# Fitting a minibinder to a DUF4180 helix

A glycine sits in the middle of the binding site on this DUF4180 domain-containing protein from Actinomycetes. With no side chain, it leaves a low spot on a helix, surrounded by leucines, aspartates and tyrosines.

Target sequence: MRELGGVRVMVAAPEGEAVAGERQALDLLGDAYYREAAWVALPVERLGAEFFRLRSGVAGAVVQKFAQYRMGLAVVGDVAAHVAGSDALRDFVRESNRGLQLWFVADLPELAGRLAG

Starting minibinder, 75 residues: SPPEIALAIRGMSPEEQEEELALVPSADDMEALRSMLKRVLKRYGVSYTDDELEDMVLFLRQFVRQWKKERAANQ

Backbone model:
Amino acid sequence: MRELGGVRVMVAAPEGEAVAGERQALDLLGDAYYREAAWVALPVERLGAEFFRLRSGVAGAVVQKFAQYRMGLAVVGDVAAHVAGSDALRDFVRESNRGLQLWFVADLPELAGRLAG
Amino acid sequence: SPPEIALAIRGMSPEEQEEELALVPSADDMEALRSMLKRVLKRYGVSYTDDELEDMVLFLRQFVRQWKKERAANQ
């Protein structure tokens, strides 16, 4: 657990089960609620190619669960290769970052800056 | 709603947690989790759909796992 920008954030380990659907999202949400977090920071290493393939529905399923539980989700790390290969994903990342539910950030200092702001 | 359900579980006093969570033999005992969840939600007056209940059972597995781990560590 960390406090970033005045907000309680559960920082998930880069090692662990891939977050590929609703079940893994609910596991994270249960842990985050136990720890009283308002946001989960999820290293990009925990996400598979299917998350970044929007037509798979994986990103939608994960994000919908976080929204249902009123939990912020930050994907932390470098997504440039994924974005370069897909105009749809580039637009999705841009629009998500304009909102308050899902952010794609390079690192925890960037996340802290957004949470403070 | 999912946040109301989650907050009801987290909002239990230490005494309620001991009475309810310690009675679940294993975090993998889905029937015990479901029974405990229904009892707690009725106590707090929190309504739910069938889909919300089944989602919450999965959510609750990890919550109970962490609770039992910390309870054992505090011996």
């Amino acid at each position: 657990m960390r406090e970033l920008g005045g907000v309680r954030v559960m920082v998930a380990a880069p090692e662990g089960e891939a977050v590929a659907g609703e079940r893994q999202a609910l596991d994270l949400l249960g842990d985050a609620y136990y720890r009283e977090a308002a946001w989960v920071a999820l290293p990009v290493e925990r996400l598979g190619a299917e998350f970044f393939r929007l037509r798979s529905g994986v990103a939608g399923a994960v994000v919908q669960k976080f929204a249902q539980y009123r939990m912020g989700l930050a994907v932390v790390g470098d997504v440039a290769a994924h974005v370069a290969g897909s105009d749809a994903l580039r637009d999705f990342v841009r629009e998500s970052n304009r909102g308050l539910q899902l952010w794609f950030v390079a690192d925890l200092p960037e996340l802290a800056g957004r949470l403070a702001g | 709603s999912p946040p109301e359900i989650a907050l009801a579980i987290r909002g239990m006093s230490p005494e309620e947690q001991e009475e309810e969570l310690a009675l679940v033999p294993s975090a993998d005992d889905m029937e015990a989790l479901r029974s405990m969840l229904k009892r707690v939600l009725k106590r707090y007056g929190v309504s739910y759909t069938d889909d919300e209940l089944e989602d919450m059972v999965l959510f609750l597995r990890q919550f109970v796992r962490q609770w039992k781990k910390e309870r054992a560590a505090n011996q």

That glycine is the target's Gly30, and the binder meets the site with its first and fourth helices. Every structure and binding outcome here is computed, not measured. Each step makes replacements in the binder and is compared with the baseline, the best design so far.

## Around the central glycine

The first step puts lysine in place of Gln62 and tyrosine in place of Gln66, both on helix 4. Gln62 touches the target's Asp27, Gly30 and Asp31, and Gln66 its Asp31 and Tyr34. The result is a much better predicted binder and becomes the baseline. Lys62 forms salt bridges with both aspartates, while Tyr66 lies against Tyr34 and hydrogen-bonds to the target's Asp31 and Arg35. Either replacement could contribute.

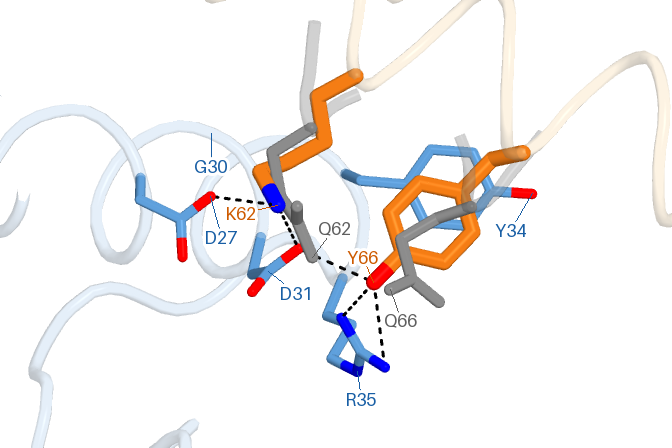
Lysine in place of Gln62 and tyrosine in place of Gln66 (old gray, new orange), with target Asp27, Asp31, Tyr34 and Arg35 in blue. These views use one predicted model apiece and draw its polar contacts as dashes; the text follows the consensus of the predictions, so the two can differ.

Next come histidine in place of Met56, which touches target Tyr69, and leucine in place of Phe63, which touches target Tyr33 and Tyr34. The pair is predicted to be very damaging. His56 gains a hydrogen bond to Tyr69, but Leu63 loses Tyr33, and the reduced aromatic packing may matter more.

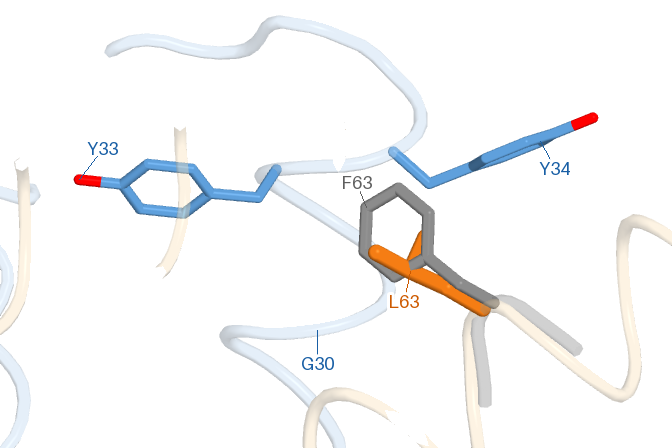
Leucine in place of Phe63, with target Gly30, Tyr33 and Tyr34.

Isoleucine in place of Phe59 removes a ring that contacts the target's Leu26, Leu29, Gly30, Tyr33 and Tyr69, while valine in place of Lys62 removes the two salt bridges. This variant is expected to be a stronger binder, and both replacements are kept. Ile59 covers the leucines and Gly30, Val62 covers Gly30 and Asp31, and the binder's Arg10 gains bonds to the target's Tyr34 backbone and Glu36. Compact, branched side chains may let the helices sit more snugly together.

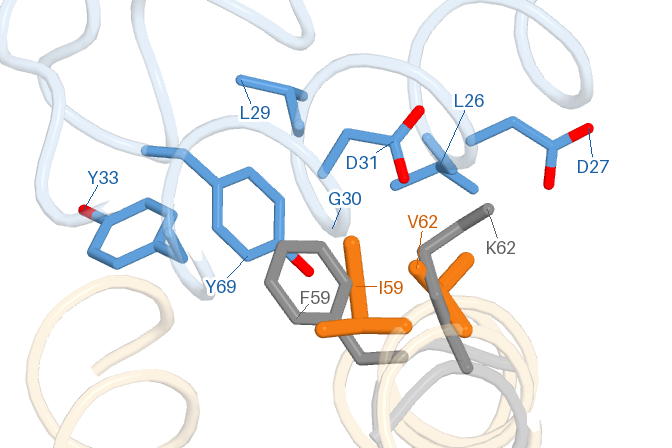
Isoleucine in place of Phe59 and valine in place of Lys62, with target Leu26, Leu29, Gly30 and Asp31.

## Along the target's tyrosines

Methionine goes in place of both Ala6, which meets target Tyr33 from helix 1, and Trp67, which grazes target Tyr34 from helix 4. This gives a much poorer predicted binder. Met6 reaches target Tyr69, but the binder's Pro3, Leu7 and Arg10 each lose an interaction, suggesting that the extra bulk displaces helix 1. Met67 remains peripheral.

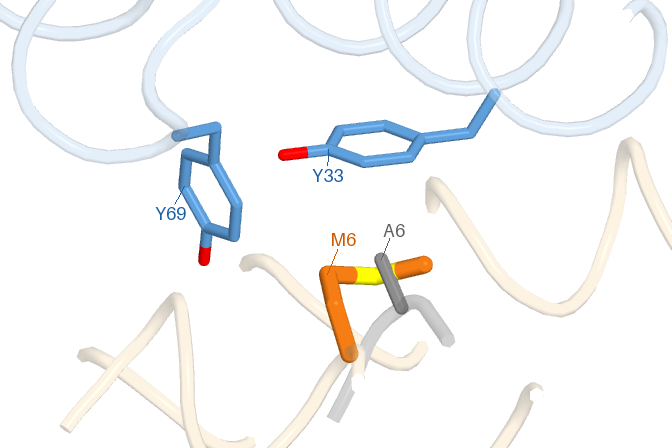
Methionine in place of Ala6, with target Tyr33 and Tyr69.

Glutamine in place of Tyr66 restores the starting residue opposite the target's Asp31, Tyr34 and Arg35. On its own, it is predicted to be very damaging. Gln66 still touches Tyr34 but makes neither hydrogen bond. Tyrosine probably suits this spot because its rigid ring provides packing while holding a hydroxyl out to both charged residues.

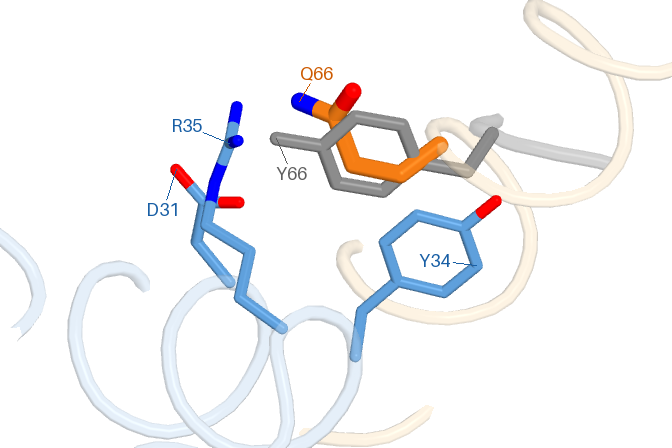
Glutamine in place of Tyr66, with target Asp31, Tyr34 and Arg35.

Phenylalanine in place of Leu7 and leucine in place of Phe63 alter two residues that rest on target Tyr33. A weaker binder is expected. Leu63 retains the target's Tyr33 and Tyr34 this time, but Phe7 finds no stable partner, so its ring may fit poorly.

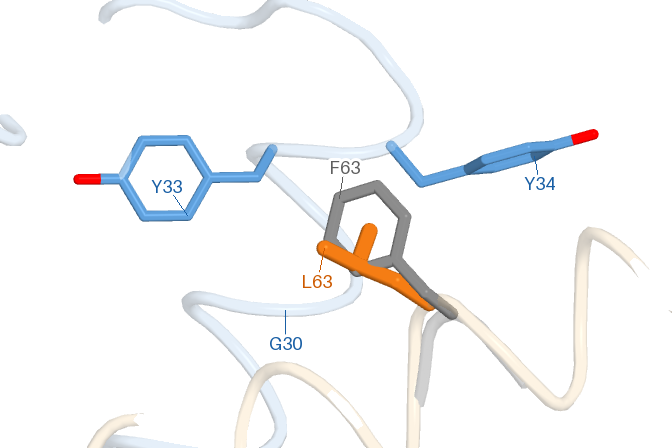
Leucine in place of Phe63, beside target Tyr33 and Tyr34.

## Near the target's Leu26

Binder Asp55 touches the target's Leu26 and forms a salt bridge with its Lys65. This step puts isoleucine in place of Asp55, along with serine in place of Val62 over the central glycine. The design is a far poorer predicted binder. It docks differently, with Ile55 on target Tyr33 and Ser62 hydrogen-bonded to target Asp31. Losing both a charge pair and nonpolar packing may undermine the original arrangement.

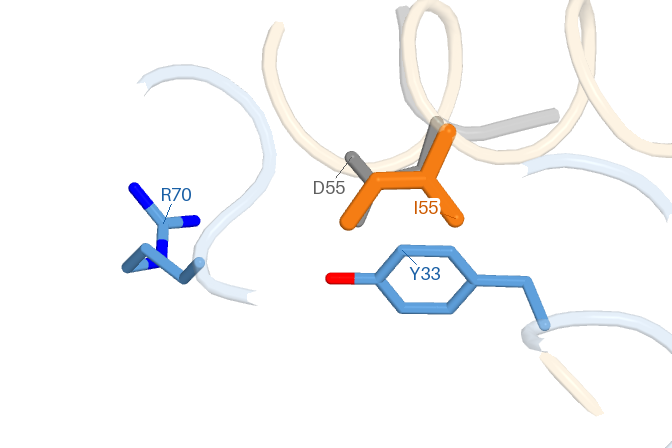
Isoleucine in place of Asp55, with target Tyr33 and Arg70 and the old binder overlaid on the variant.

Alanine in place of Leu58 shortens another neighbor of target Leu26, and glutamate in place of Trp67 changes the glancing contact with target Tyr34. Together they are predicted to be strongly damaging. Glu67 hydrogen-bonds to Tyr34, but the binder's Glu70 stops doing so. Ala58 still reaches Leu26, though it presumably buries less of it.

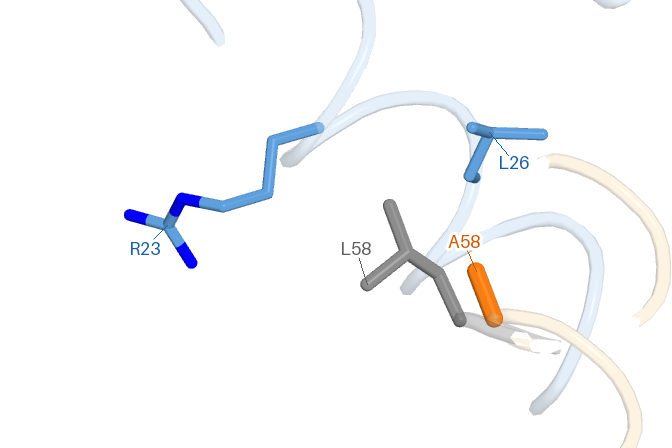
Alanine in place of Leu58, with target Arg23 and Leu26.

Histidine in place of Met56, beside target Tyr69, now accompanies valine in place of Ile59, which covers the target's Leu26, Leu29 and Gly30. The expected result is a much weaker binder. His56 again hydrogen-bonds to Tyr69, and Val59 touches only that tyrosine. Valine may be one carbon too short for the leucine patch.

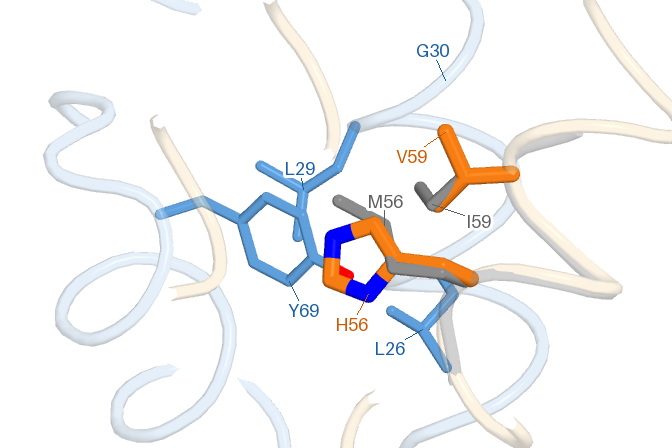
Valine in place of Ile59 and histidine in place of Met56, with target Leu26, Leu29, Gly30 and Tyr69.

Phenylalanine in place of Leu58 and tryptophan in place of Tyr66 enlarge the residues facing the target's Leu26 and Tyr34, respectively. This is a much poorer predicted binder. It cannot be placed reliably on the target, so contacts offer no explanation.

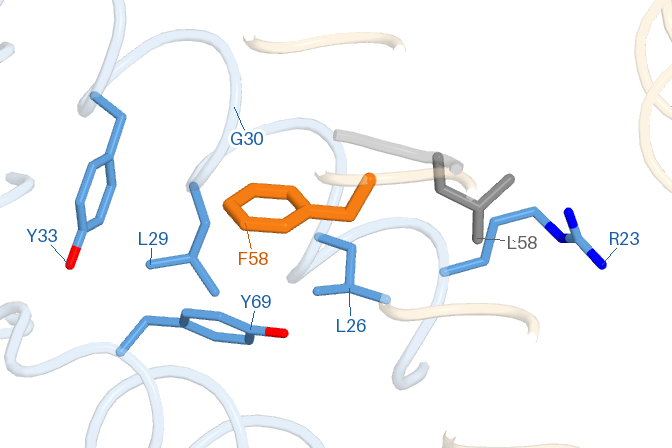
Phenylalanine in place of Leu58, with target Arg23, Leu26 and Leu29.

## From the target's Asp31 to Glu36

Asparagine in place of Arg10 changes the partner of the target's Tyr34 and Glu36, and lysine in place of Tyr66 changes the partner of its Asp31 and Arg35. The combination is predicted to be very damaging. Asn10 touches only target Tyr33. Lys66 forms a salt bridge with Asp31 but brings positive charge close to Arg35, which may offset the attraction.

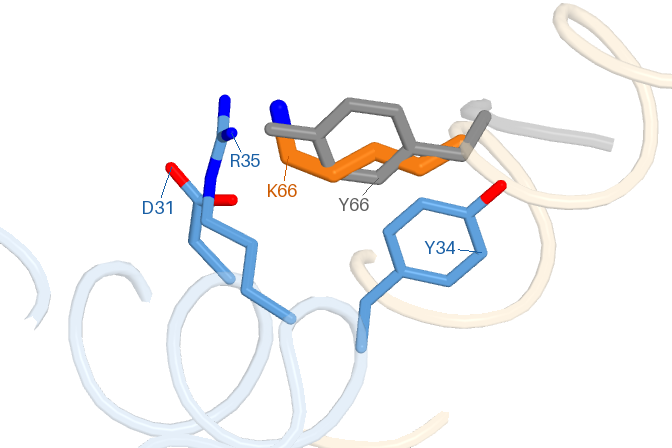
Lysine in place of Tyr66, with target Asp31, Tyr34 and Arg35.

Another step puts isoleucine in place of Val62 and threonine in place of Tyr66, two neighbors of target Asp31. It is expected to yield a far weaker binder. Ile62 adds contact with target Asp27, while Thr66 keeps only target Tyr34. As with glutamine, the missing hydrogen bonds are a likely cost.

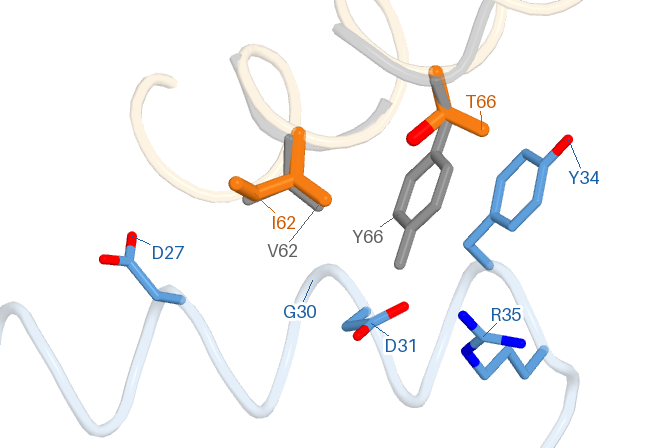
Isoleucine in place of Val62 and threonine in place of Tyr66, with target Asp27, Asp31, Tyr34 and Arg35.

## The flanks at target Tyr69 and Asp27

Valine in place of Met56, against target Tyr69, is paired with leucine in place of Ile59, on the leucine patch. A much poorer predicted binder results. No dependable model of the complex emerges, leaving the cause open.

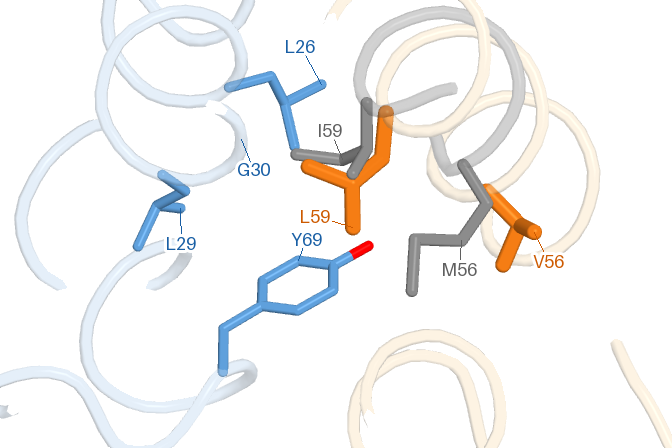
Leucine in place of Ile59 and valine in place of Met56, with target Leu26, Leu29, Gly30 and Tyr69.

On helix 1, glutamine goes in place of Pro3, which touches target Tyr69 and Arg70, and tryptophan in place of Arg10, which engages target Tyr34 and Glu36. These replacements are predicted to be highly damaging. Gln3 keeps only Arg70, and Trp10 meets target Tyr33 as binder Leu7 loses it. The large ring may crowd its neighbor.

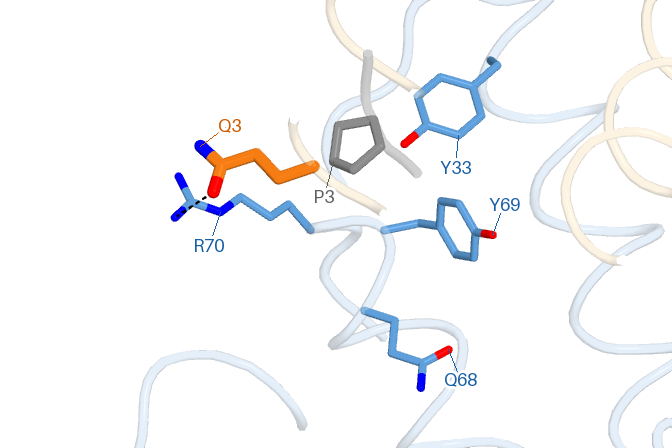
Glutamine in place of Pro3, with target Tyr69 and Arg70.

Glycine in place of Met56 removes the helix 4 side chain that leans on target Tyr69. The variant is expected to be a much stronger binder and becomes the baseline. Gly56 hardly reaches Tyr69, and binder Arg10 loses its bonds to the target's Tyr34 and Glu36, so the contacts do not explain the gain. Glycine usually destabilizes helices, but here it may relieve crowding.

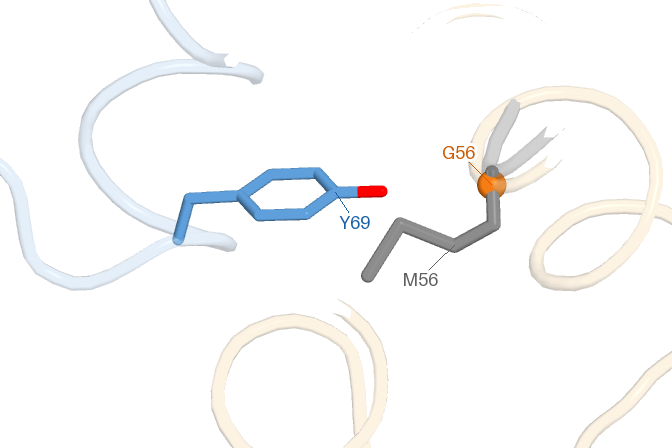
Glycine in place of Met56, with target Tyr69.

Histidine in place of Arg61 changes a helix 4 residue that forms a salt bridge with target Asp27. This is predicted to be very damaging, and the binder's placement becomes uncertain. Shorter and mostly uncharged, histidine probably cannot sustain that pairing.

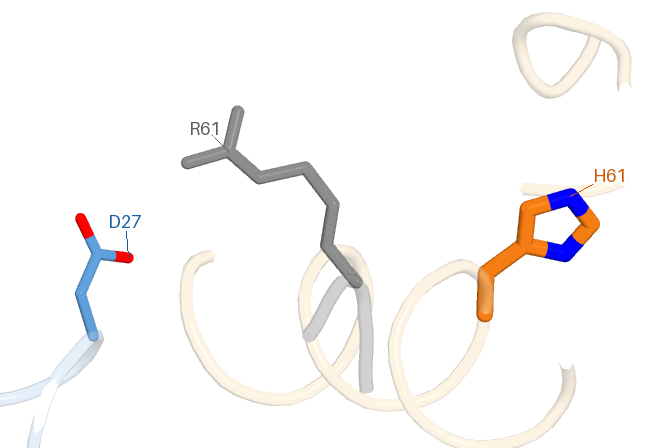
Histidine in place of Arg61, overlaid on the baseline complex, with target Asp27.

## The interface as a whole

The best design carries Gly56, Ile59, Val62 and Tyr66, and is a far better predicted binder than the start.

Its sequence: SPPEIALAIRGMSPEEQEEELALVPSADDMEALRSMLKRVLKRYGVSYTDDELEDGVLILRVFVRYWKKERAANQ

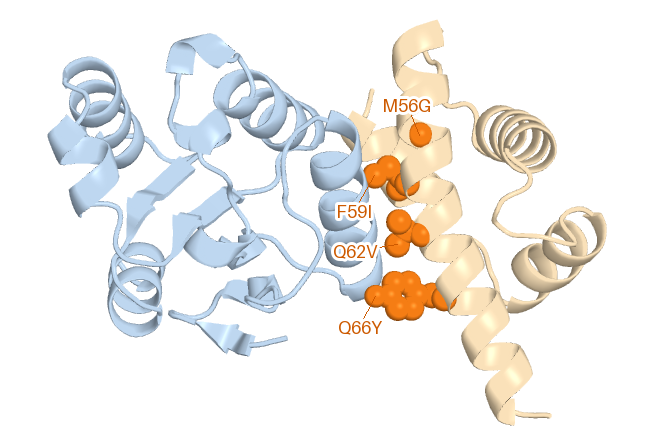
The final complex, with the target pale blue, the binder pale orange and side chains that differ from the start as orange spheres.

The predictions favor a compact nonpolar center on binder helix 4: Leu58, Ile59 and Val62 over the target's leucines and Gly30, with Phe63 against its Tyr33 and Tyr34. Around them, binder Asp55 pairs with target Lys65, and helix 1 lines the target's Tyr33 and Tyr69. These positions change only in pairs, so their individual preferences remain tentative.

Single replacements give the clearest advice. They favor tyrosine at binder position 66 to reach the target's Asp31 and Arg35, arginine at 61 to pair with its Asp27, and glycine at 56 beside its Tyr69. The predictions discourage giving up those polar partnerships and, less directly, adding bulk to helix 1 or trimming Leu58 and Ile59. A new hydrogen bond or salt bridge is no guarantee of a better predicted binder.